Q: A glutamate on one strand of the target, the transcription attenuation protein MtrB from Bacillus subtilis, sits among arginines from this antibody Fv. How should I read changes around that site?

The target sequence is MNQKHSSDFVVIKAVEDGVNVIGLTRGTDTKFHHSEKLDKGEVIIAQFTEHTSAIKVRGEALIQTAYGEMKSEKK

The starting Fv is VH: EVQLVQSGAEVKKPGESLKISCKGSGYTFTGDYIAWVRQMPGKGLEWMGMITIEVGLARYSPSFQGQVTISADKSITTAYLQWSSLKASDTAMYYCARVPPDSRNLFDYWGQGTLVTVSS VL: DIVMTQTPLSSPVTLGQPASISCRSSQSLLDEIDDNLLSWLQQRPGQPPRLLIYKASNRFSGVPDRFSGSGAGTDFTLKISRVEAEDVGVYYCMQTLKHPRTFGGGTKVEIK

In silico complex, binder last:
């Protein structure tokens, strides 16, 4: 089982323009760390770290994870 | 101490291949991006692309997509920039820069640069 | 691509006097978490670029306090309160909001 390491990541492909990918710490006090905007067809690797424990995606994208593919909602 | 050390200057002819390197030390290389930046003689800076060293996946500026290959060997903490067939217009200084994964707006440490000269 | 426009192209300055450099982006650099994703870099003659300011106004570690950044949205300014001989070089703005990352054309600061 495993481990959330430096190698934990998801691959995000924007399906529409203006998809935002936000790195944050999930907890009782949510803290936002970084953000990037993607247009249709662009791909980013979003890494989990000690500080970025969650990735929020706003807008429609295909998200590839170690456990399978999922799709986020349109804005 | 964080350092990025680049390979030495290169003098090449059009049509030759080339691979230059950027080796990181003094920090955990895990998860960092290494960006490549071109500076043509007497000109400004151009972002070429970047790679996550740990994963080995590269992301390119549209202007450089298909023109160069960005790669990495995480076992020696090294990123690479390579051309399969150099052109005279590739004559430039090439810099690498570190980009932390939690602060992808920081280009905080830069290599010393690698001068590539391509002439007949 | 976001176009970054710097003015002036050249800024001759008397030692000890202030310098001011402008950067304008073709679209707002304000991100979804209310940060303006604009950085300033310094390139001294014969040296690699070095980070001075990030997120419009935050001074990077080791940067003297005579350097300050300001601005939001599409208009940004780098100020050097009192120019020293070591400040000679070319200054670049860079946006990190969108792919691809883009730089301004540079502003040369020199002693007159």
């Amino acid at each position: 089982m495993n481990q959330k390491h430096s190698s934990d990541f998801v691959v995000i492909k924007a399906v529409e323009d203006g998809v935002n990918v936000i790195g944050l710490t999930r907890g009782t006090d949510t803290k936002f760390h970084h953000s990037e905007k993607l247009d249709k067809g662009e791909v980013i690797i979003a890494q989990f770290t000690e500080h970025t424990s969650a990735i929020k995606v706003r807008g429609e994208a295909l998200i590839q994870t170690a456990y399978g593919e999922m799709k986020s909602e349109k804005k | 101490e964080v350092q990025l050390v680049q390979s030495g200057a290169e003098v090449k002819k059009p049509g030759e291949s080339l691979k230059i390197s950027c080796k990181g030390s003094g920090y955990t290389f895990t998860g960092d991006y290494i960006a490549w930046v071109r500076q043509m003689p007497g000109k400004g800076l151009e972002w070429m692309g970047m790679i996550t060293i740990e994963v080995g996946l590269a992301r390119y500026s549209p202007s450089f997509q298909g023109q160069v290959t960005i790669s990495a060997d995480k076992s020696i903490t090294t990123a690479y920039l390579q051309w399969s067939s150099l052109k005279a217009s590739d004559t430039a200084m090439y810099y690498c820069a570190r980009v932390p994964p939690d602060s992808r707006n920081l280009f905080d440490y830069w290599g010393q640069g690698t001068l590539v000269t391509v002439s007949s | 691509d976001i176009v970054m426009t710097q003015t002036p192209l050249s800024s001759p300055v008397t030692l000890g006097q202030p310098a001011s450099i402008s950067c304008r982006s073709s679209q707002s650099l304000l991100d979804e978490i209310d940060d303006n994703l604009l950085s300033w870099l310094q390139q001294r003659p014969g040296q690699p670029p070095r980070l001075l300011i990030y997120k419009a106004s935050n001074r990077f570690s080791g940067v003297p306090d005579r350097f300050s950044g300001s601005g939001a949205g599409t208009d940004f300014t780098l100020k050097i309160s009192r120019v020293e001989a070591e400040d000679v070089g070319v200054y670049y703005c860079m946006q990190t909001l969108k792919h691809p990352r883009t730089f301004g054309g540079g502003t040369k600061v020199e002693i007159k």

A: Every structure and effect here is a model's prediction, plausible but never checked by measurement. H: and L: mark the heavy and light chains, each numbered sequentially, and target residues have no prefix, so that glutamate is Glu36. Each mutant is compared with the reference, the best design so far.

Q: What does changing H: glutamate 54 to asparagine do?

A: It is predicted to be tolerated, and the reference stays. This CDR-H2 glutamate only grazes Ser6 and Ser7, and the asparagine only grazes Gln47, so little seems to be at stake in the exchange.

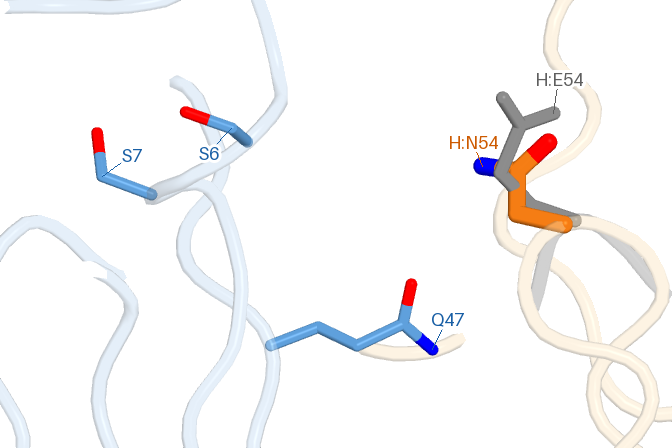
H: glutamate 54 to asparagine, with the old side chain gray, the new one orange, and target Ser6, Ser7 and Gln47 blue. The close-ups each come from a single predicted structure, whose polar contacts are dashed; the text goes by what most predictions agree on, which may be fewer bonds.

Q: And H: threonine 30 to asparagine?

A: The calculation has no preference, so threonine remains. It has no steady partner, whereas the asparagine makes a backbone hydrogen bond with Gln47. Losses elsewhere, including the salt bridge from L:Glu32 to Arg58, may offset that gain.

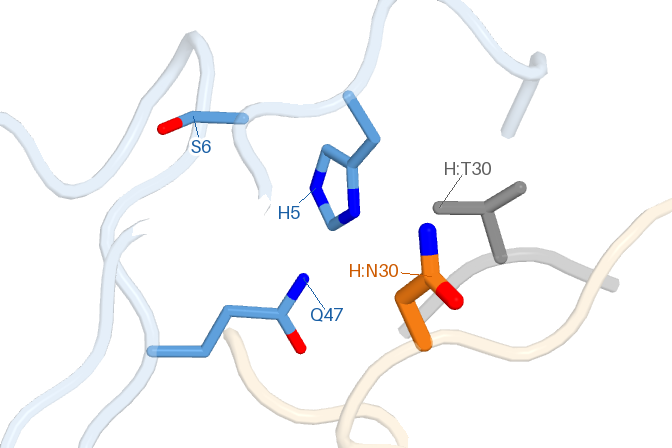
H: threonine 30 to asparagine, with target His5, Ser6 and Gln47.

Q: What about H: arginine 104 to isoleucine?

A: This mutant is expected to be a stronger binder and becomes the reference. The CDR-H3 arginine forms a salt bridge with Glu36 and lies against Ile44. Isoleucine rests against His34 instead, and H:Asp102 gains a backbone hydrogen bond to that histidine. A compact hydrophobic group may suit the ring, and the lost charge may be dispensable because Glu36 starts with other partners, H:Arg59 and L:Arg101.

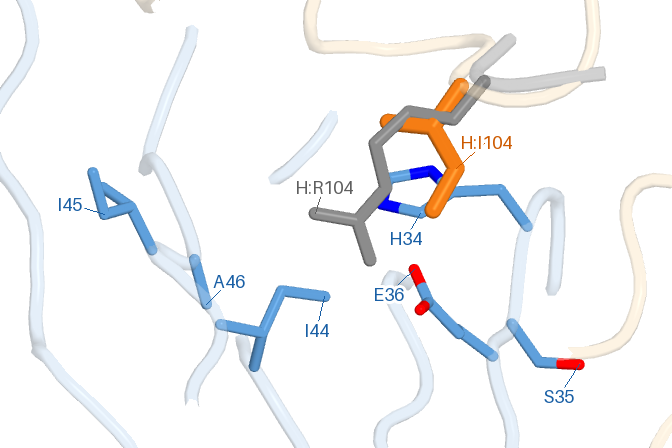
H: arginine 104 to isoleucine, with target His34, Glu36 and Ile44.

Q: How do H: serine 103 to asparagine and L: leucine 97 to methionine fare together?

A: They are predicted to be tolerated, and the reference is unchanged. Either residue at H:103 just brushes His34. In CDR-L3, methionine keeps leucine's packing and backbone-to-backbone hydrogen bond with Lys37, which fits a conservative exchange.

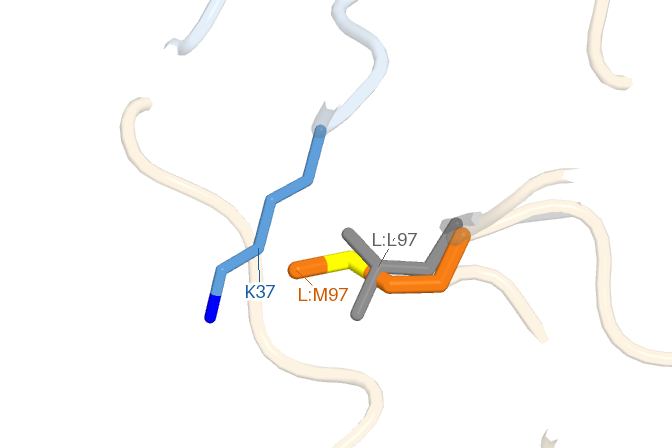
L: leucine 97 to methionine, with target Lys37.

Q: What if H: glutamate 54 to lysine accompanies L: leucine 97 to methionine?

A: The pair is slightly favored by the calculation, and both changes enter the reference. In the previous reference, H:Glu54 hydrogen-bonds to Ser6. Lysine bonds to the Ser6 backbone and also reaches Gln47, with a hydrogen bond and packing, while methionine preserves the backbone bond to Lys37. Lysine's reach may explain the small gain, though neither change is tested alone.

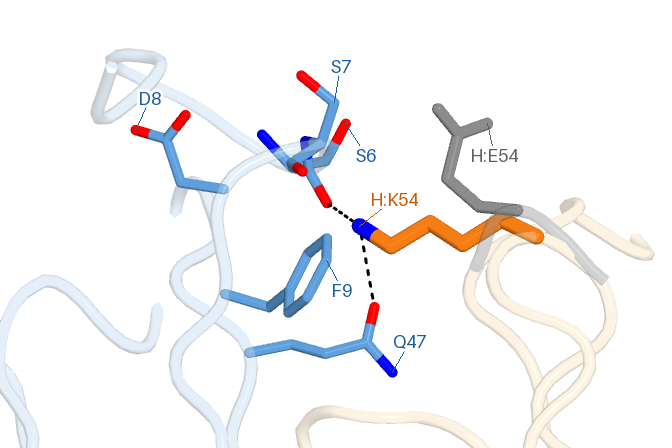
H: glutamate 54 to lysine, with target Ser6, Phe9 and Gln47.

Q: What about L: isoleucine 33 to tyrosine with L: lysine 98 to asparagine?

A: That is predicted to be severely damaging and is set aside. In the reference, L:Ile33 of CDR-L1 nestles against Ile22, Phe32 and His34, while L:Lys98 lies along Lys37 and forms a salt bridge with Asp39. The mutant cannot be placed reliably, so its contacts are unknown. Tyrosine may crowd the hydrophobic patch, and asparagine lacks the charge to pair with Asp39, but their effects cannot be separated.

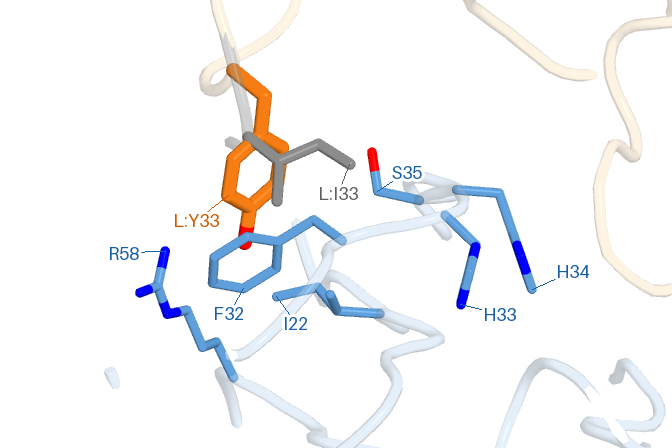
L: isoleucine 33 to tyrosine, with target Ile22, Phe32 and His34.

Q: And H: proline 101 to serine?

A: It is expected neither to help nor to hurt, and proline stays. The ring sits against Gln47 and Thr49, which the smaller serine hardly reaches. New contacts from H:Tyr33 and H:Thr52 to Gln47 may compensate.

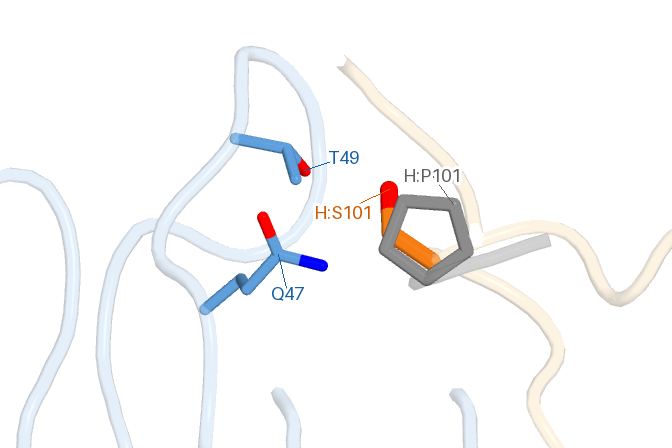
H: proline 101 to serine, with target Gln47 and Thr49.

Q: What happens with H: glycine 31 to lysine?

A: The change is predicted to be tolerated but is not carried forward. This CDR-H1 position bonds to Gln47 through its backbone, which lysine can also do. H:Lys54 loses its hydrogen bond to Gln47 and settles against Asp8 and Phe9.

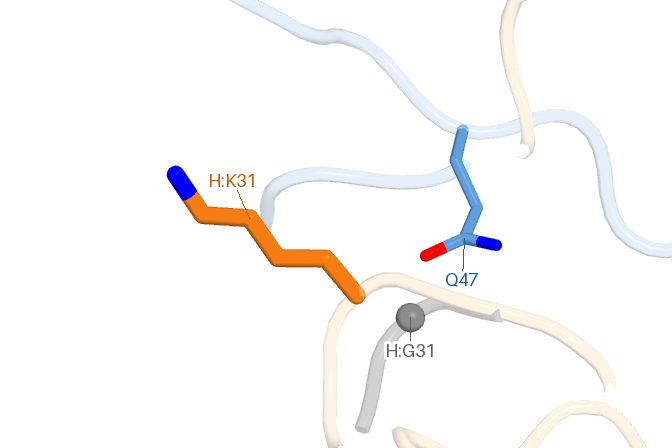
H: glycine 31 to lysine, with target Gln47.

Q: How about L: methionine 97 to glutamate with L: histidine 99 to threonine?

A: A weaker binder is expected, so the reference stands. Glutamate loses the backbone bond to Lys37, despite carrying the opposite charge to that lysine. Both residues at L:99 only skim Glu36 and Glu42. Hydrogen bonds from H:Tyr33 to the Ile45 backbone and from L:Asp31 to Ser35 also disappear, suggesting a wider disturbance.

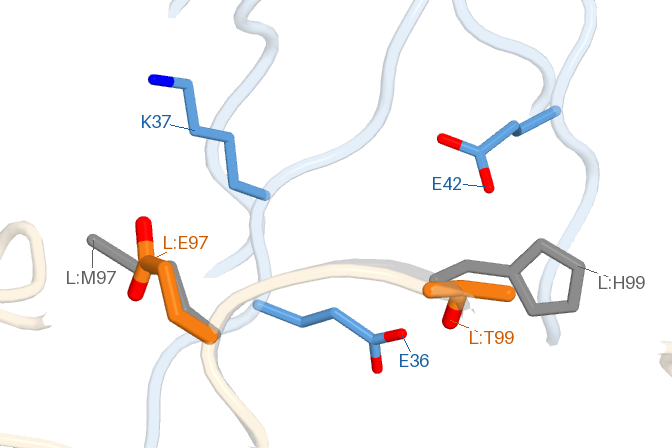
L: histidine 99 to threonine and L: methionine 97 to glutamate, with target Glu36, Lys37 and Glu42.

Q: And H: glycine 31 to lysine with L: threonine 96 to serine?

A: This pair is disfavored by the calculation and dropped. Lysine keeps the backbone bond to Gln47 and adds a salt bridge with Asp8. Since it is tolerated alone, the cost probably comes from the serine or the combination. Neither residue at L:96 steadily touches the target, so the contacts do not explain the loss.

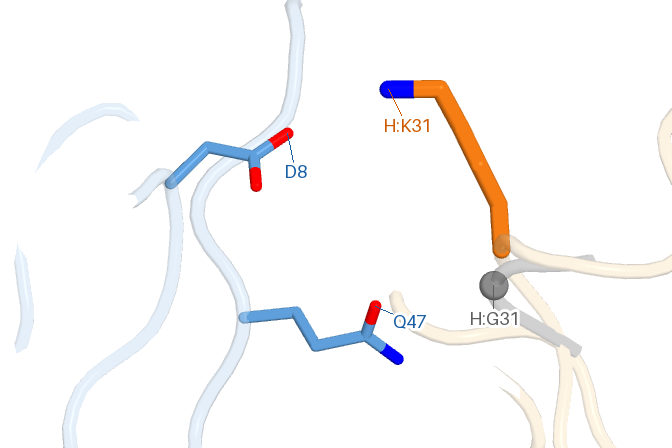
H: glycine 31 to lysine, with target Asp8 and Gln47.

Q: What does H: glycine 31 to asparagine do?

A: Predicted binding is about the same, and glycine stays. Asparagine retains the backbone bond and adds packing against Ser7 and Gln47, but H:Lys54 trades its Gln47 hydrogen bond for one to Ser7. The contacts seem to rearrange without net benefit.

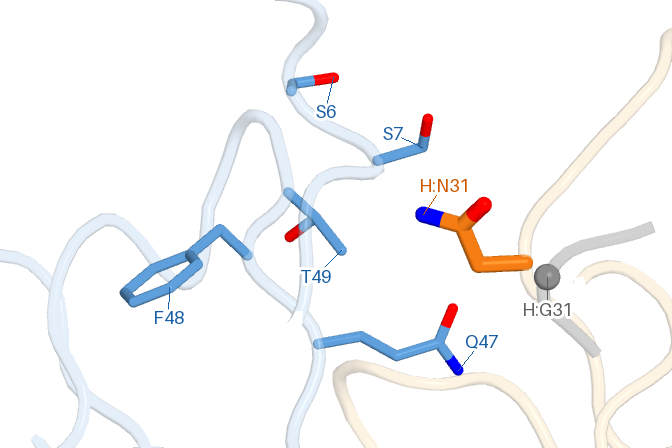
H: glycine 31 to asparagine, with target Ser7, Gln47 and Thr49.

Q: What about H: serine 103 to asparagine with H: phenylalanine 107 to valine?

A: Together they are predicted to be advantageous, and both join the reference. Asparagine lightly touches His33 as well as His34, and neither residue at H:107 has a steady target contact. The gains lie elsewhere: H:Asn105 rests against His34 and bonds to the Ser35 backbone, and H:Tyr33 bonds to Gln47. CDR-H3 may be settling differently. The earlier neutral pair containing H:Asn103 hints that valine matters, but no mutant isolates it.

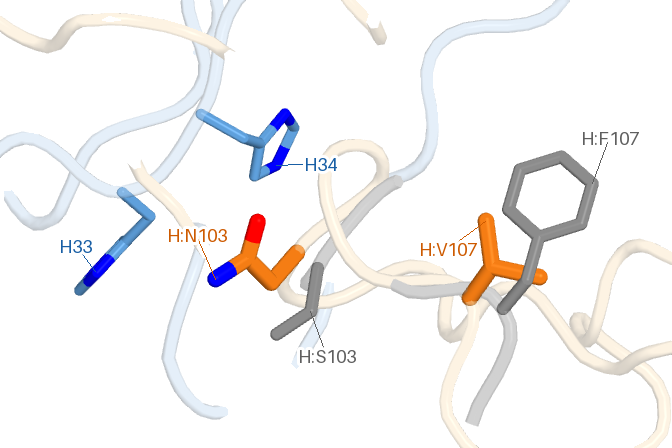
H: serine 103 to asparagine and H: phenylalanine 107 to valine, with target His33 and His34.

Q: And H: valine 99 to serine with L: methionine 97 to glutamate?

A: These changes are expected to hurt and are not kept. H:99 has no steady target contact either way, while glutamate again loses the backbone bond to Lys37. H:Arg59 also gives up its salt bridge with Glu36, and H:Leu57 its packing against Ile45. Either change could contribute.

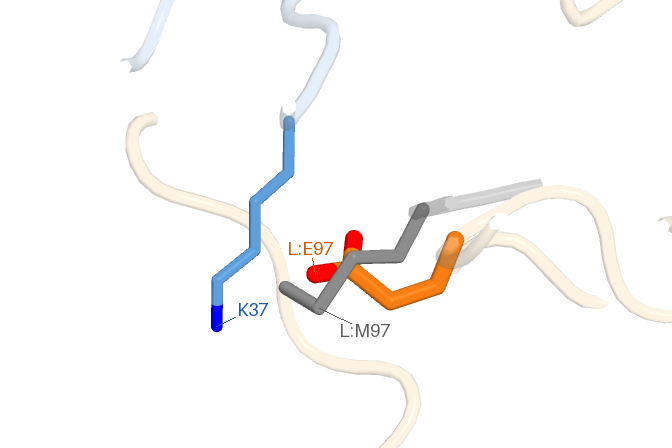
L: methionine 97 to glutamate, with target Lys37.

Q: How do H: threonine 52 to serine and L: aspartate 31 to histidine fare?

A: The mutant is expected to be a much weaker binder, so the reference holds. Serine lacks threonine's methyl group and loses the packing against Ile45. Histidine keeps aspartate's hydrogen bond to Ser35 and adds contacts with Asn20 and Ile22, yet H:Gly31 and H:Lys54 lose their bonds to Gln47. The larger ring might shift the Fv, or the lost packing might loosen it.

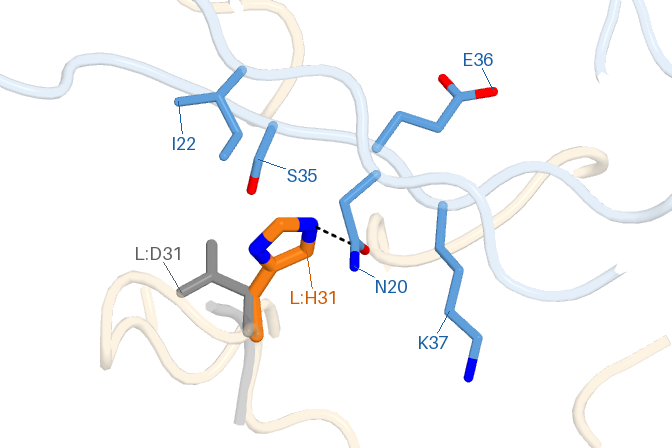
L: aspartate 31 to histidine, with target Asn20, Ile22 and Ser35.

Q: What about H: glycine 31 to glutamate with L: methionine 97 to glutamate?

A: The calculation strongly disfavors them, and neither is kept. H:Glu31 retains the backbone bond to Gln47, but H:Tyr33 and H:Lys54 lose their hydrogen bonds to it, and L:Glu97 scarcely meets Lys37. Every mutant with L:Glu97 loses that backbone pairing and is disfavored, making it a likely cause, although it never appears alone.

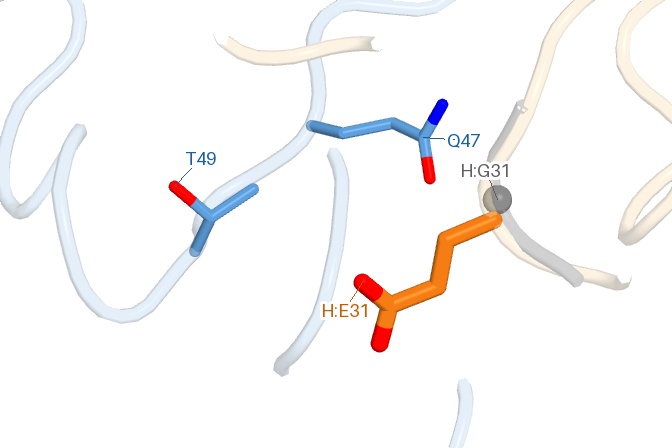
H: glycine 31 to glutamate, with target Gln47 and Thr49.

Q: Which design comes out best overall?

A: It combines H: glutamate 54 to lysine, H: serine 103 to asparagine, H: arginine 104 to isoleucine, H: phenylalanine 107 to valine and L: leucine 97 to methionine. It is expected to be a far stronger binder than the start, and its interface is confidently modelled.

Its sequence is VH: EVQLVQSGAEVKKPGESLKISCKGSGYTFTGDYIAWVRQMPGKGLEWMGMITIKVGLARYSPSFQGQVTISADKSITTAYLQWSSLKASDTAMYYCARVPPDNINLVDYWGQGTLVTVSS VL: DIVMTQTPLSSPVTLGQPASISCRSSQSLLDEIDDNLLSWLQQRPGQPPRLLIYKASNRFSGVPDRFSGSGAGTDFTLKISRVEAEDVGVYYCMQTMKHPRTFGGGTKVEIK

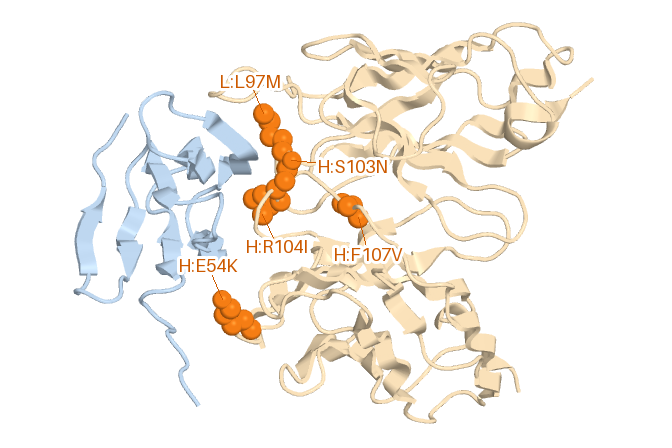
The whole final complex, with the target pale blue, the binder pale orange and side chains that differ from the start as orange spheres.

Q: So what does this target want from a binder?

A: The predictions favor aliphatic side chains against its strands: L:Ile33 on Ile22, Phe32 and His34, H:Ile104 on His34, and H:Val55 and H:Leu57 on Ile45, helped by H:Thr52. The favored design matches charges around them, pairing H:Arg59 with Glu36 and Glu42, L:Glu32 with Arg58, and L:Lys98 with Asp39. Polar groups supply hydrogen bonds, from H:Tyr33 and H:Lys54 to Gln47, H:Asp102 to the Thr49 loop, and L:Asp31 and H:Asn105 to Ser35.

The calculation also favors H:Asn103 with H:Val107, and leucine or methionine at L:97, where the backbone meets Lys37. H:31 accepts lysine or asparagine, and H:101 serine. It argues against glutamate at L:97, probably serine at L:96, and the pairs that put larger rings at L:31 or L:33. Added contacts alone do not ensure a predicted gain, since others may be lost across the interface.